Editing a Minibinder Against a Roseococcus DUF4440 Protein

The surface covered by the binder was rich in arginine, with aspartates, prolines and a valine exposed on the surrounding loops. It belonged to a DUF4440 domain-containing protein from Roseococcus, and a 71-residue minibinder lay against it mainly through three strands. All structures and binding outcomes described here were computed, and none was measured.

Target sequence: MMARRAVLPLLFLAVPARAQQHAMDVVRGDPDRRLLLEAIRPTLMRATDGPVRFTVRELRRFGDFAYGVLQPRRPDGEGTIDWTATPYRARVESGQFDNGATHVLWRRLAGGWKVEEYAVGPTEVVWTQWQRRYRLPQTLFEPGGQQ

Starting binder sequence: QELEEFLDVEVDRTRSGRYVAVYERVRRYRSPDGFLREVVLSEFKARFDTEEEAYAKARELARRLGVPLIQ

In silico complex, binder last:
Amino acid sequence: MMARRAVLPLLFLAVPARAQQHAMDVVRGDPDRRLLLEAIRPTLMRATDGPVRFTVRELRRFGDFAYGVLQPRRPDGEGTIDWTATPYRARVESGQFDNGATHVLWRRLAGGWKVEEYAVGPTEVVWTQWQRRYRLPQTLFEPGGQQ
Amino acid sequence: QELEEFLDVEVDRTRSGRYVAVYERVRRYRSPDGFLREVVLSEFKARFDTEEEAYAKARELARRLGVPLIQ
């Protein structure tokens, strides 16, 4: 009696990847880069009533989290957004608005990257609250930081 | 130290319905601390009626520069 070849469907039990020791930059060409930017873009398009592109100042990933600092711009011309024509006008006029610099925390979920937290033009450090709340390493929020 | 050079393109639709493409010639290297670093060597914007034209220009530019295209 010939033994049948057993094709075992190896269920790869999802062995969690080895814990990441520190945050890594999300460089150009990384497939997550576009996904992260697309996740926050509609929020800024609504807030500024128009098309938005981002200049990426910082973008890093740690596990299922990402953090970035983005400068929103119009795609055309010099790219200037008139923040006095947005809901942020009062903060602009009182000096409590950092030129629309947008700080974002994303979380990777089953349906993709989602915006978990964001702040537009903060004049105070907002990520320290996020670091504590989500138990995230300092290197996600500051390059070259100690872990 | 690895040294790599490429063309990056981002295409965005404007309020008028036309497209603006931003083309960046980028040099990527591994710094002494082991992290990848990127430097934009030059940047160029152009307007197009279609996304396809913007990406076709990206391919032409990358070919002329002799670098891969990343987007």

The binder's strands spanned the target's Asp25 to Gly29 loop, its Arg41 and Arg53, and its Arg74 to Gly77 loop. Edits always refer to the binder. Each candidate was made from the current lead, initially the starting design, and compared with it.

The first candidate was R13I/E38S. Binder Arg13 only grazed target Pro51 and Pro75. Binder Glu38, on the third strand, packed against target Val27 and Arg28 and held that arginine by a salt bridge and a backbone hydrogen bond. Under this variant, interaction with the target was predicted to be strongly disfavoured. No reliable pose emerged. Serine is short and uncharged, so it probably could not replace the glutamate, although the two edits were not separated.

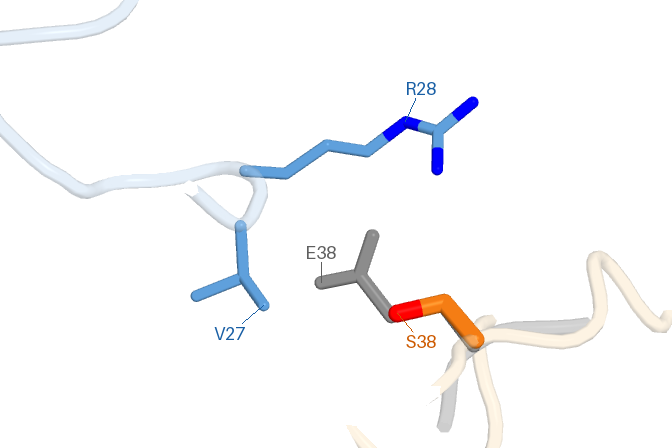
E38S overlaid on the earlier pose beside target Val27 and Arg28, with the old side chain gray, the new one orange and target residues blue. Throughout, dashed lines are the polar contacts of just the one model drawn; the text counts only contacts that most of the models share.

In A21G/F35R, the binder's second-strand Ala21 had no lasting target contact, and its third-strand Phe35 lay against target His22. The predicted effect on binding was positive, and this candidate became the current lead. Gly21 also stayed clear of the target, while Arg35 formed a salt bridge with target Asp25 and packed against Pro143, despite the like charge of Arg60 nearby. The new charge pair was a plausible source of the gain, though the glycine may have contributed.

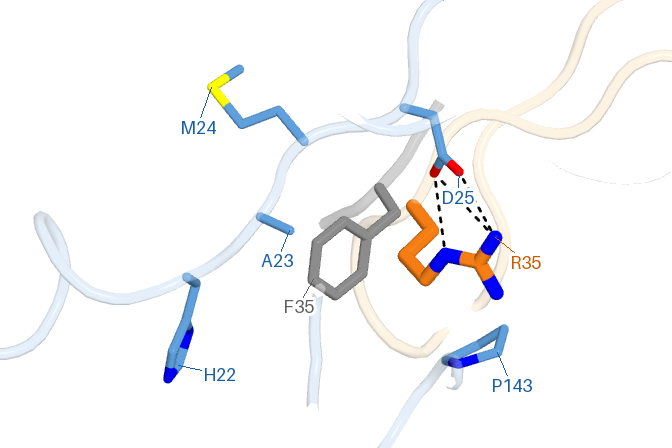
F35R with target His22, Asp25 and Pro143.

R35T replaced the binder arginine that reached target Asp25 and Pro143. The predicted outcome was a loss of affinity. Thr35 made no persistent contact, presumably lacking both the length and the charge to engage the aspartate. This single edit supported a contribution from Arg35 itself, which was retained.

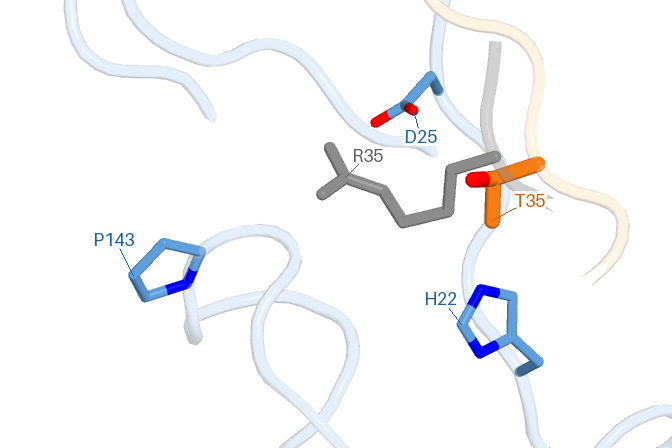
R35T with target His22, Asp25 and Pro143.

R15K altered a binder loop residue that hydrogen-bonded to the backbone of target Asp49, packed against Pro51 and sat close to Arg74. The edit appeared inconsequential for predicted binding. Lysine kept the hydrogen bond and the packing, and the close approach to Arg74 disappeared. Either long, basic side chain seemed adequate, and the lead kept its arginine.

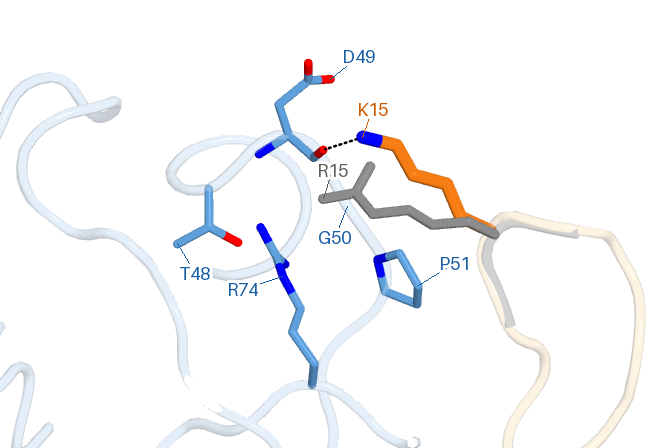
R15K with target Asp49, Pro51 and Arg74.

E24Y/K45Y changed binder Glu24, a second-strand salt-bridge partner of target Arg28, and binder Lys45, which hydrogen-bonded from the third strand to the backbone of target Pro75 and Gly77. Interaction was predicted to be heavily disfavoured, and the model could not place the binder with confidence. Lost polar contacts or the bulk of the rings could have been responsible.

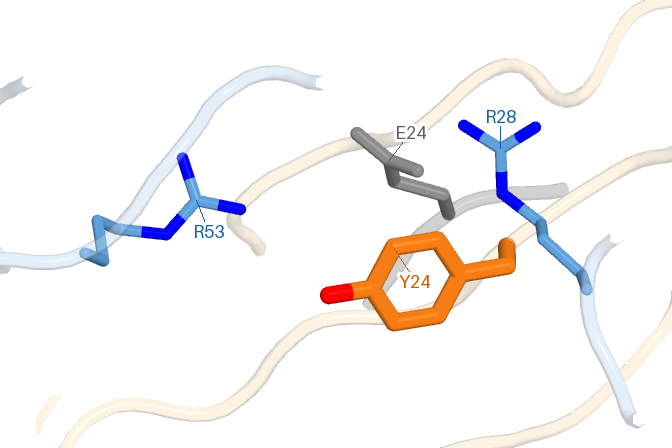
E24Y overlaid on the earlier pose, with target Arg28 and Arg53.

D12N/E38Y removed two acids from the binder. First-strand Asp12 paired with target Arg53 and rested on Pro75, while Glu38 gripped target Arg28. The computed effect on binding was strongly negative. Both new residues kept the packing but lost the salt bridges. The hydrogen bonds from binder positions 38 and 28 to the backbone of target Arg28 also vanished. Packing alone apparently could not compensate, but this pair did not show which edit mattered more.

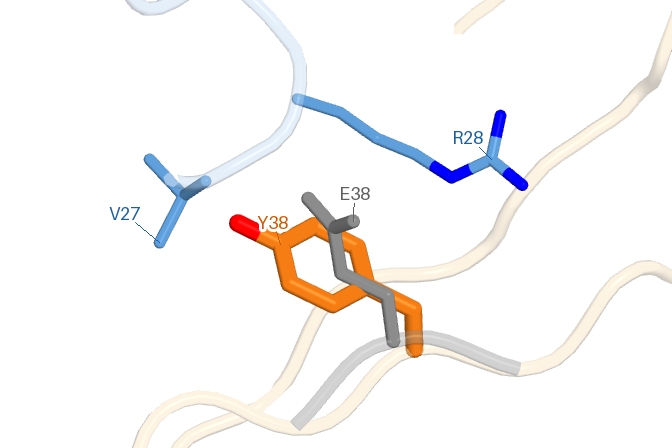
E38Y with target Val27 and Arg28.

D8F replaced a first-strand aspartate that lay against target Arg28 and formed a salt bridge with it. The predicted outcome was a gain of affinity, and D8F joined A21G/F35R in the current lead. Phe8 packed against both Arg28 and Arg33 of the target. Binder Glu10 gained a salt bridge with target Arg33, and binder Asp12 gained one with Arg41. Aromatic rings sit well against the flat, charged ends of arginines, and with Glu24 and Glu38 already supplying negative charge, a ring may have been more useful than another acid.

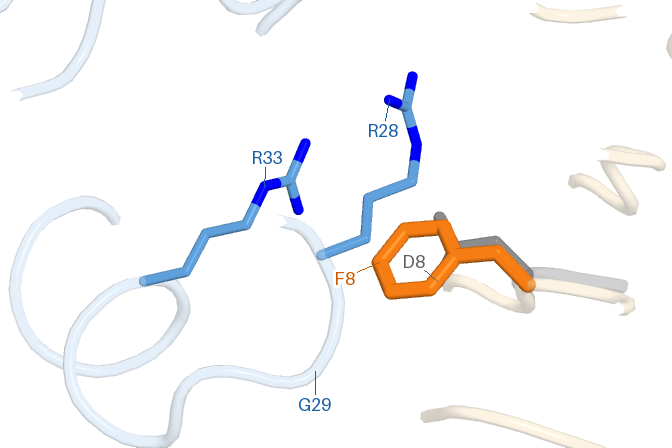
D8F with target Arg28, Gly29 and Arg33.

The next candidate carried E38Y alone, replacing the glutamate that contacted target Val27 and both the side chain and backbone of Arg28. It appeared severely detrimental to predicted binding. Tyr38 touched only Val27, and the binder's neighbouring Val26 and Arg28 lost their contacts with the same loop. This result isolated position 38, suggesting that the glutamate both neutralised the target arginine and held the adjacent strand in place. A ring could therefore not substitute for every acid around that arginine.

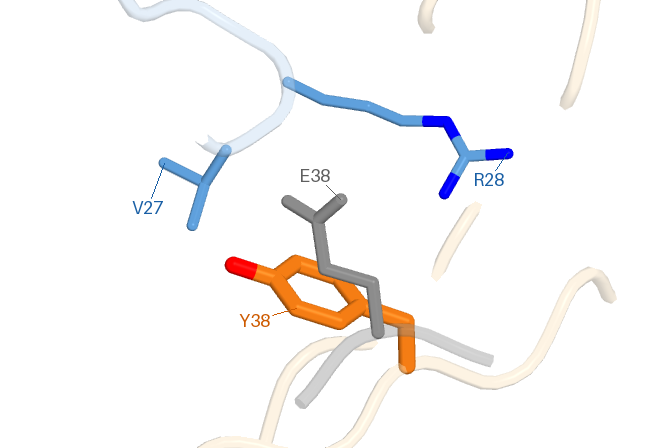
E38Y with target Val27 and Arg28.

K45I/R47Y changed two third-strand residues of the binder: Lys45, which bonded to the backbone of target Pro75 and Gly77, and Arg47, which paired with target Asp76. Under this variant, interaction was predicted to be strongly disfavoured. Ile45 merely brushed target Arg53, while Tyr47 packed against Asp76 and hydrogen-bonded to the Pro75 backbone. Binder Glu10 and Asp12 both lost their salt bridges to target Arg53. Removing the two basic residues seemed to have shifted this whole end of the interface.

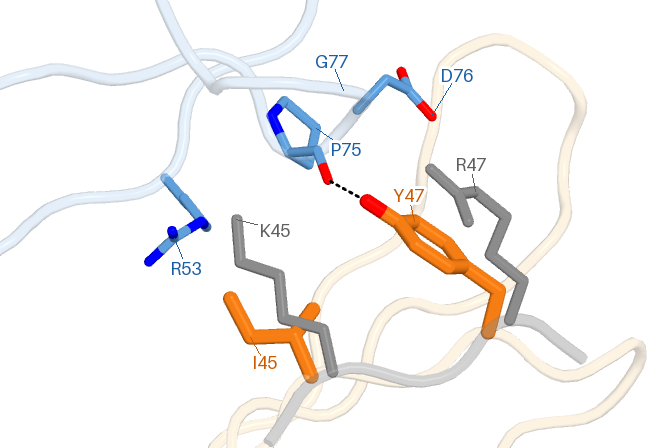
K45I/R47Y with target Arg53, Pro75, Asp76 and Gly77.

E24A/K45Q substituted the binder glutamate paired with target Arg28 and the lysine bonded to the Pro75 and Gly77 backbone. The predicted effect was sharply negative, and no dependable pose was found. Neither replacement was aromatic, so ring bulk could not be a general explanation for losses at this pair of positions. The removal of one or both original side chains was a likelier cause.

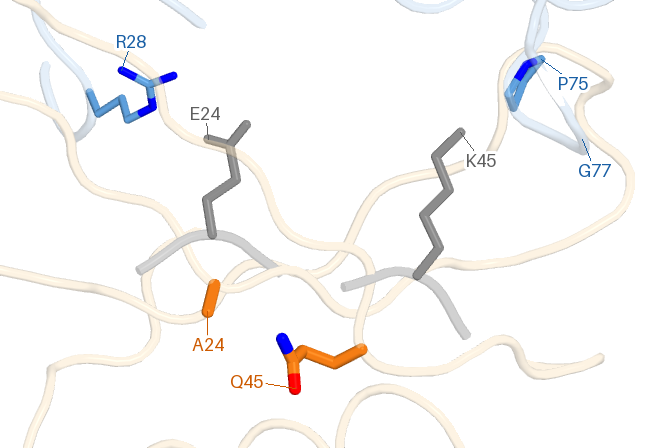
E24A/K45Q overlaid on the earlier pose, with target Arg28, Pro75 and Gly77.

Q71L altered the binder's C-terminal residue, which had only glancing contact with target Gly29 and Arg34. The prediction was essentially no change in affinity. Leucine just skimmed Gly29, probably too lightly for its hydrophobicity to matter, and the edit was not carried forward.

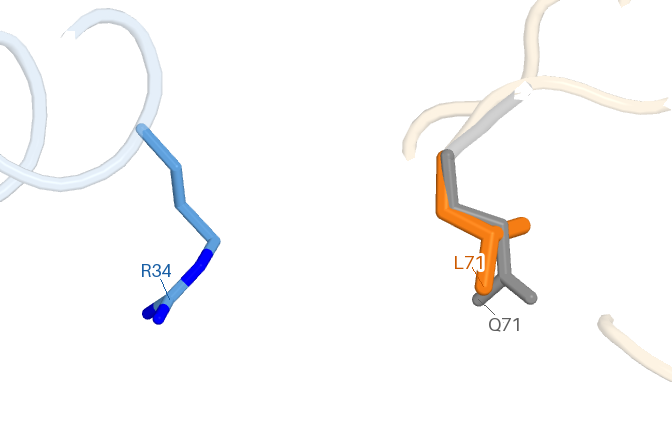
Q71L with target Arg34.

F8Q exchanged the binder ring lying against target Arg28 and Arg33 for an amide. It appeared detrimental to predicted binding. Gln8 packed against Arg28 and hydrogen-bonded to it but did not reach Arg33, and binder Glu10 lost its salt bridge to Arg33 as well. Since phenylalanine outperformed both aspartate and glutamine, spanning the two arginines seemed more valuable than a polar bond to one.

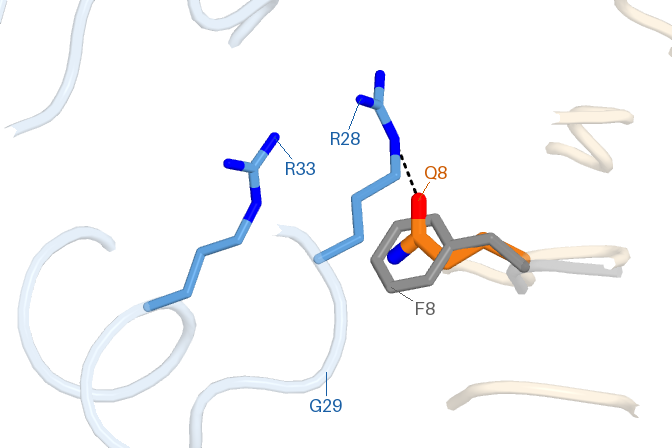
F8Q with target Arg28, Gly29 and Arg33.

D33F changed a binder loop residue with no regular target contact. Interaction was predicted to be about the same. Phe33 packed against Gln147 at the target's C terminus, while binder Lys45 lost its bond to Pro75 but kept the one to Gly77. Contact with a possibly mobile chain end may have been worth little, and the lead kept Asp33.

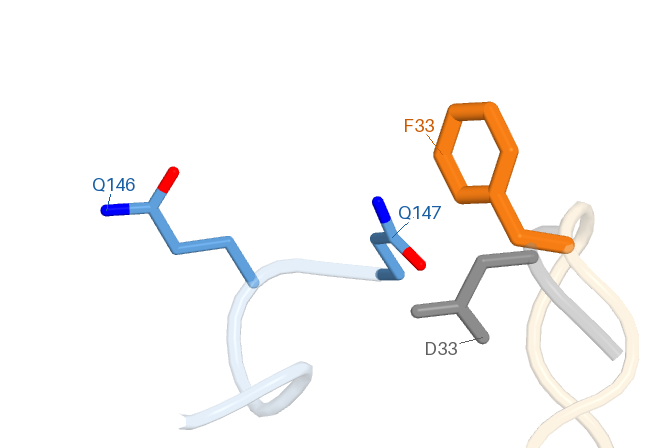
D33F with target Gln146 and Gln147.

F6K replaced a first-strand ring that rested against target Arg28. The computed effect on binding was negative. Lys6 had no sustained contact, and binder Arg28 and Leu36 lost their packing against target Val27, although binder Ile70 now reached target Arg28 and Gly29. Lysine offered no flat surface and was probably repelled by the target arginine.

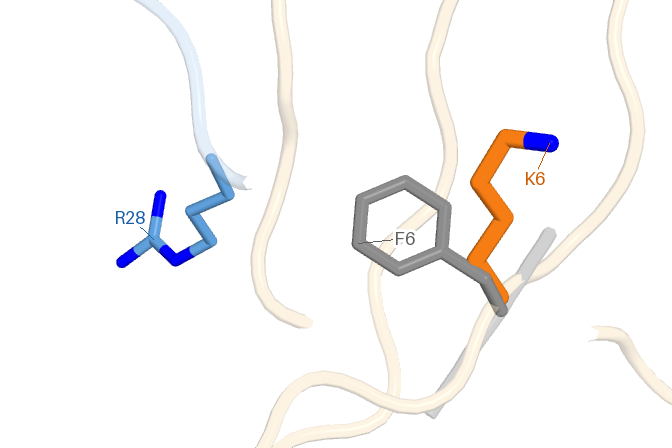
F6K with target Arg28.

D12A/R47D altered binder Asp12, which bridged target Arg41 and Arg53 and rested on Pro75, and binder Arg47, the partner of target Asp76. The predicted outcome was no appreciable change in affinity, and the lead was kept. Ala12 retained only the Pro75 contact, and Asp47 made no stable contact. These salt bridges appeared dispensable, perhaps because exposed charge pairs gain little over contact with water, though the edits could have offset each other. This also made Lys45 the stronger suspect in K45I/R47Y.

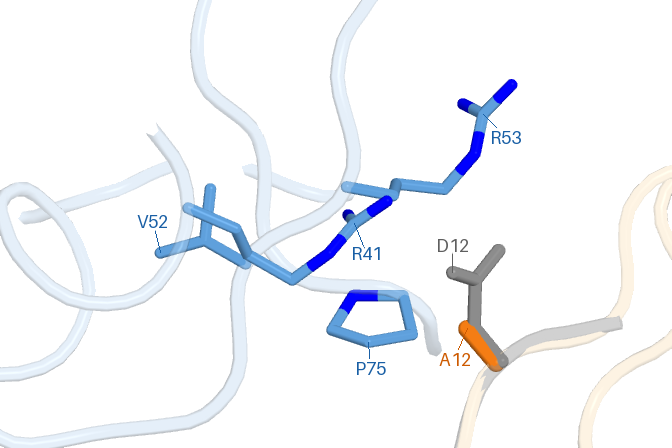
D12A with target Arg41, Arg53 and Pro75.

T14V/E38R changed binder Thr14, which lay against target Asp76 from the first strand, and Glu38, which held target Arg28. The pair appeared highly detrimental to predicted binding. The binder adopted a different pose in which neither new residue kept a target contact. Repulsion between binder Arg38 and target Arg28 was a likely cause, consistent with the other losses at position 38, although T14V was not tested separately.

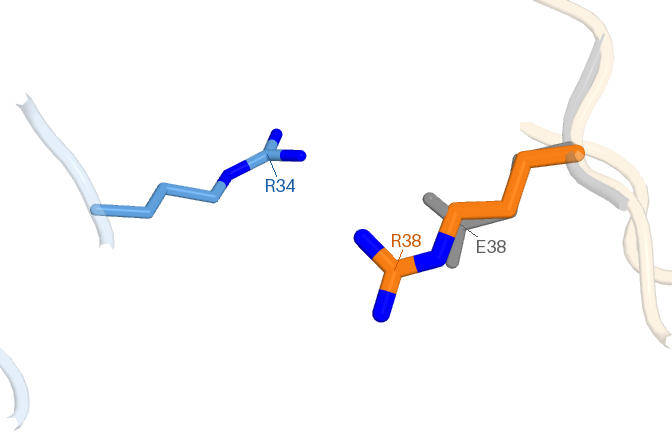
E38R with target Arg34, the earlier binder overlaid on the new pose.

F6W/V40Q edited two binder residues near target Arg28, which Phe6 packed against and third-strand Val40 scarcely reached. Under this variant, interaction was predicted to be strongly disfavoured. Yet Trp6 still packed against the arginine, and Gln40 added a hydrogen bond to it, so the local contacts did not explain the result. Farther away, binder Lys45 lost its bonds to target Pro75 and Gly77, which may have reflected a shift in the binder's seating.

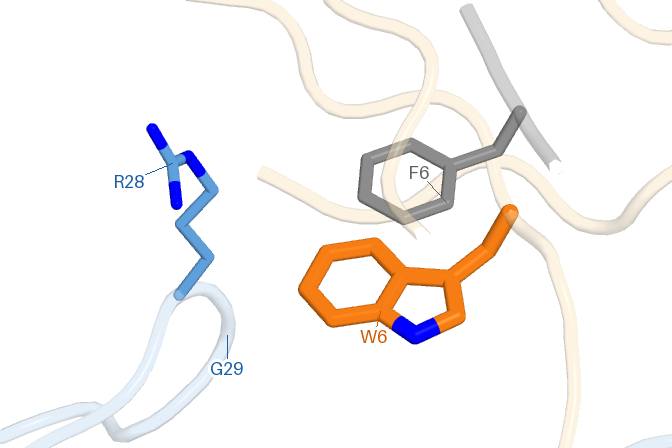
F6W with target Arg28 and Gly29.

D12N/E24P replaced binder Asp12, in contact with target Arg41, Arg53 and Pro75, and binder Glu24, paired with target Arg28. The predicted effect was strongly negative, with no trustworthy pose. Proline lacks the backbone hydrogen needed for strand pairing and may have distorted the binder's sheet. The tolerance of D12A/R47D supported that reading, but a contribution from Asn12 could not be excluded.

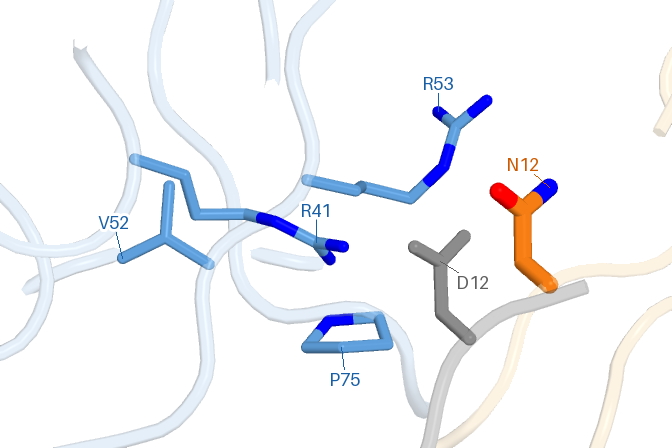
D12N overlaid on the earlier pose, with target Arg41, Arg53 and Pro75.

E24N changed only the binder glutamate paired with target Arg28. The predicted outcome was little or no change in affinity, and the edit was not adopted. Asn24 made no lasting contact, so this salt bridge seemed expendable. The earlier losses involving position 24 therefore more probably arose from the accompanying edits, particularly those at Lys45, or from the specific replacements used.

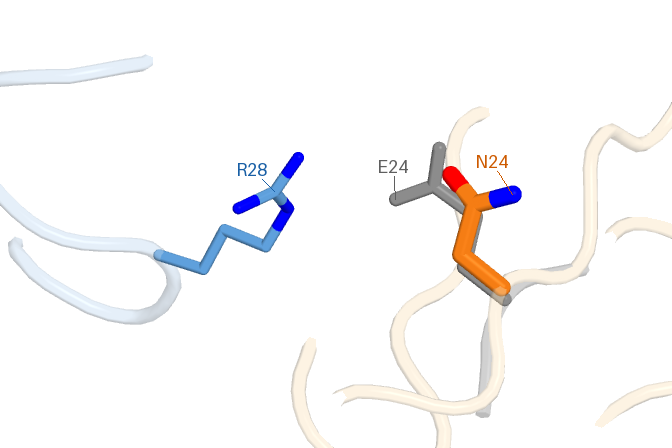
E24N with target Arg28.

The best design overall carried D8F/A21G/F35R. It was predicted to bind far better than the starting design, and its interface was modelled with confidence.

Final binder sequence: QELEEFLFVEVDRTRSGRYVGVYERVRRYRSPDGRLREVVLSEFKARFDTEEEAYAKARELARRLGVPLIQ

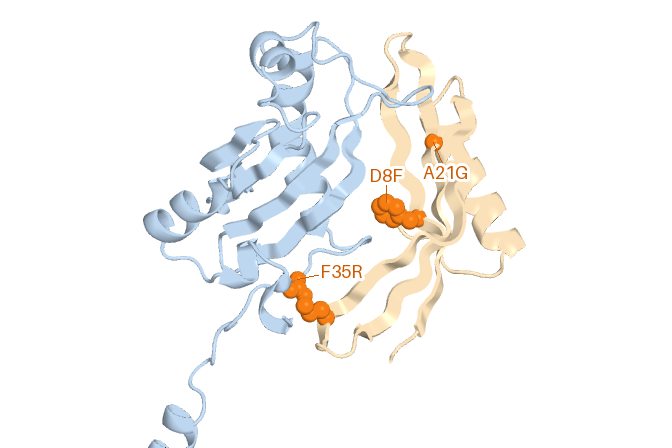
The final complex, with the target pale blue, the binder pale orange and side chains that differ from the start as orange spheres.

The predictions favoured a binder that surrounded target Arg28 with both charge and flat surfaces. Glutamate at binder position 38 was the clearest requirement, engaging that arginine's side chain and backbone. Phenylalanine was preferred at position 6, against the same arginine, and at position 8, where it also reached target Arg33. Arginine suited position 35, opposite target Asp25. Lysine at position 45, bonded to the backbone of the target's Pro75 to Gly77 loop, also seemed important, although it was never edited alone.

The models were more tolerant of Lys15, Asn24, Phe33, Leu71 and the Ala12/Asp47 pair in the binder, so a visible salt bridge was not necessarily a needed one. They argued against replacing Glu38 or Lys45, putting lysine at position 6, a small polar residue at 35 or an acid or amide at 8, combining Trp6 with Gln40, and probably introducing proline into the second strand.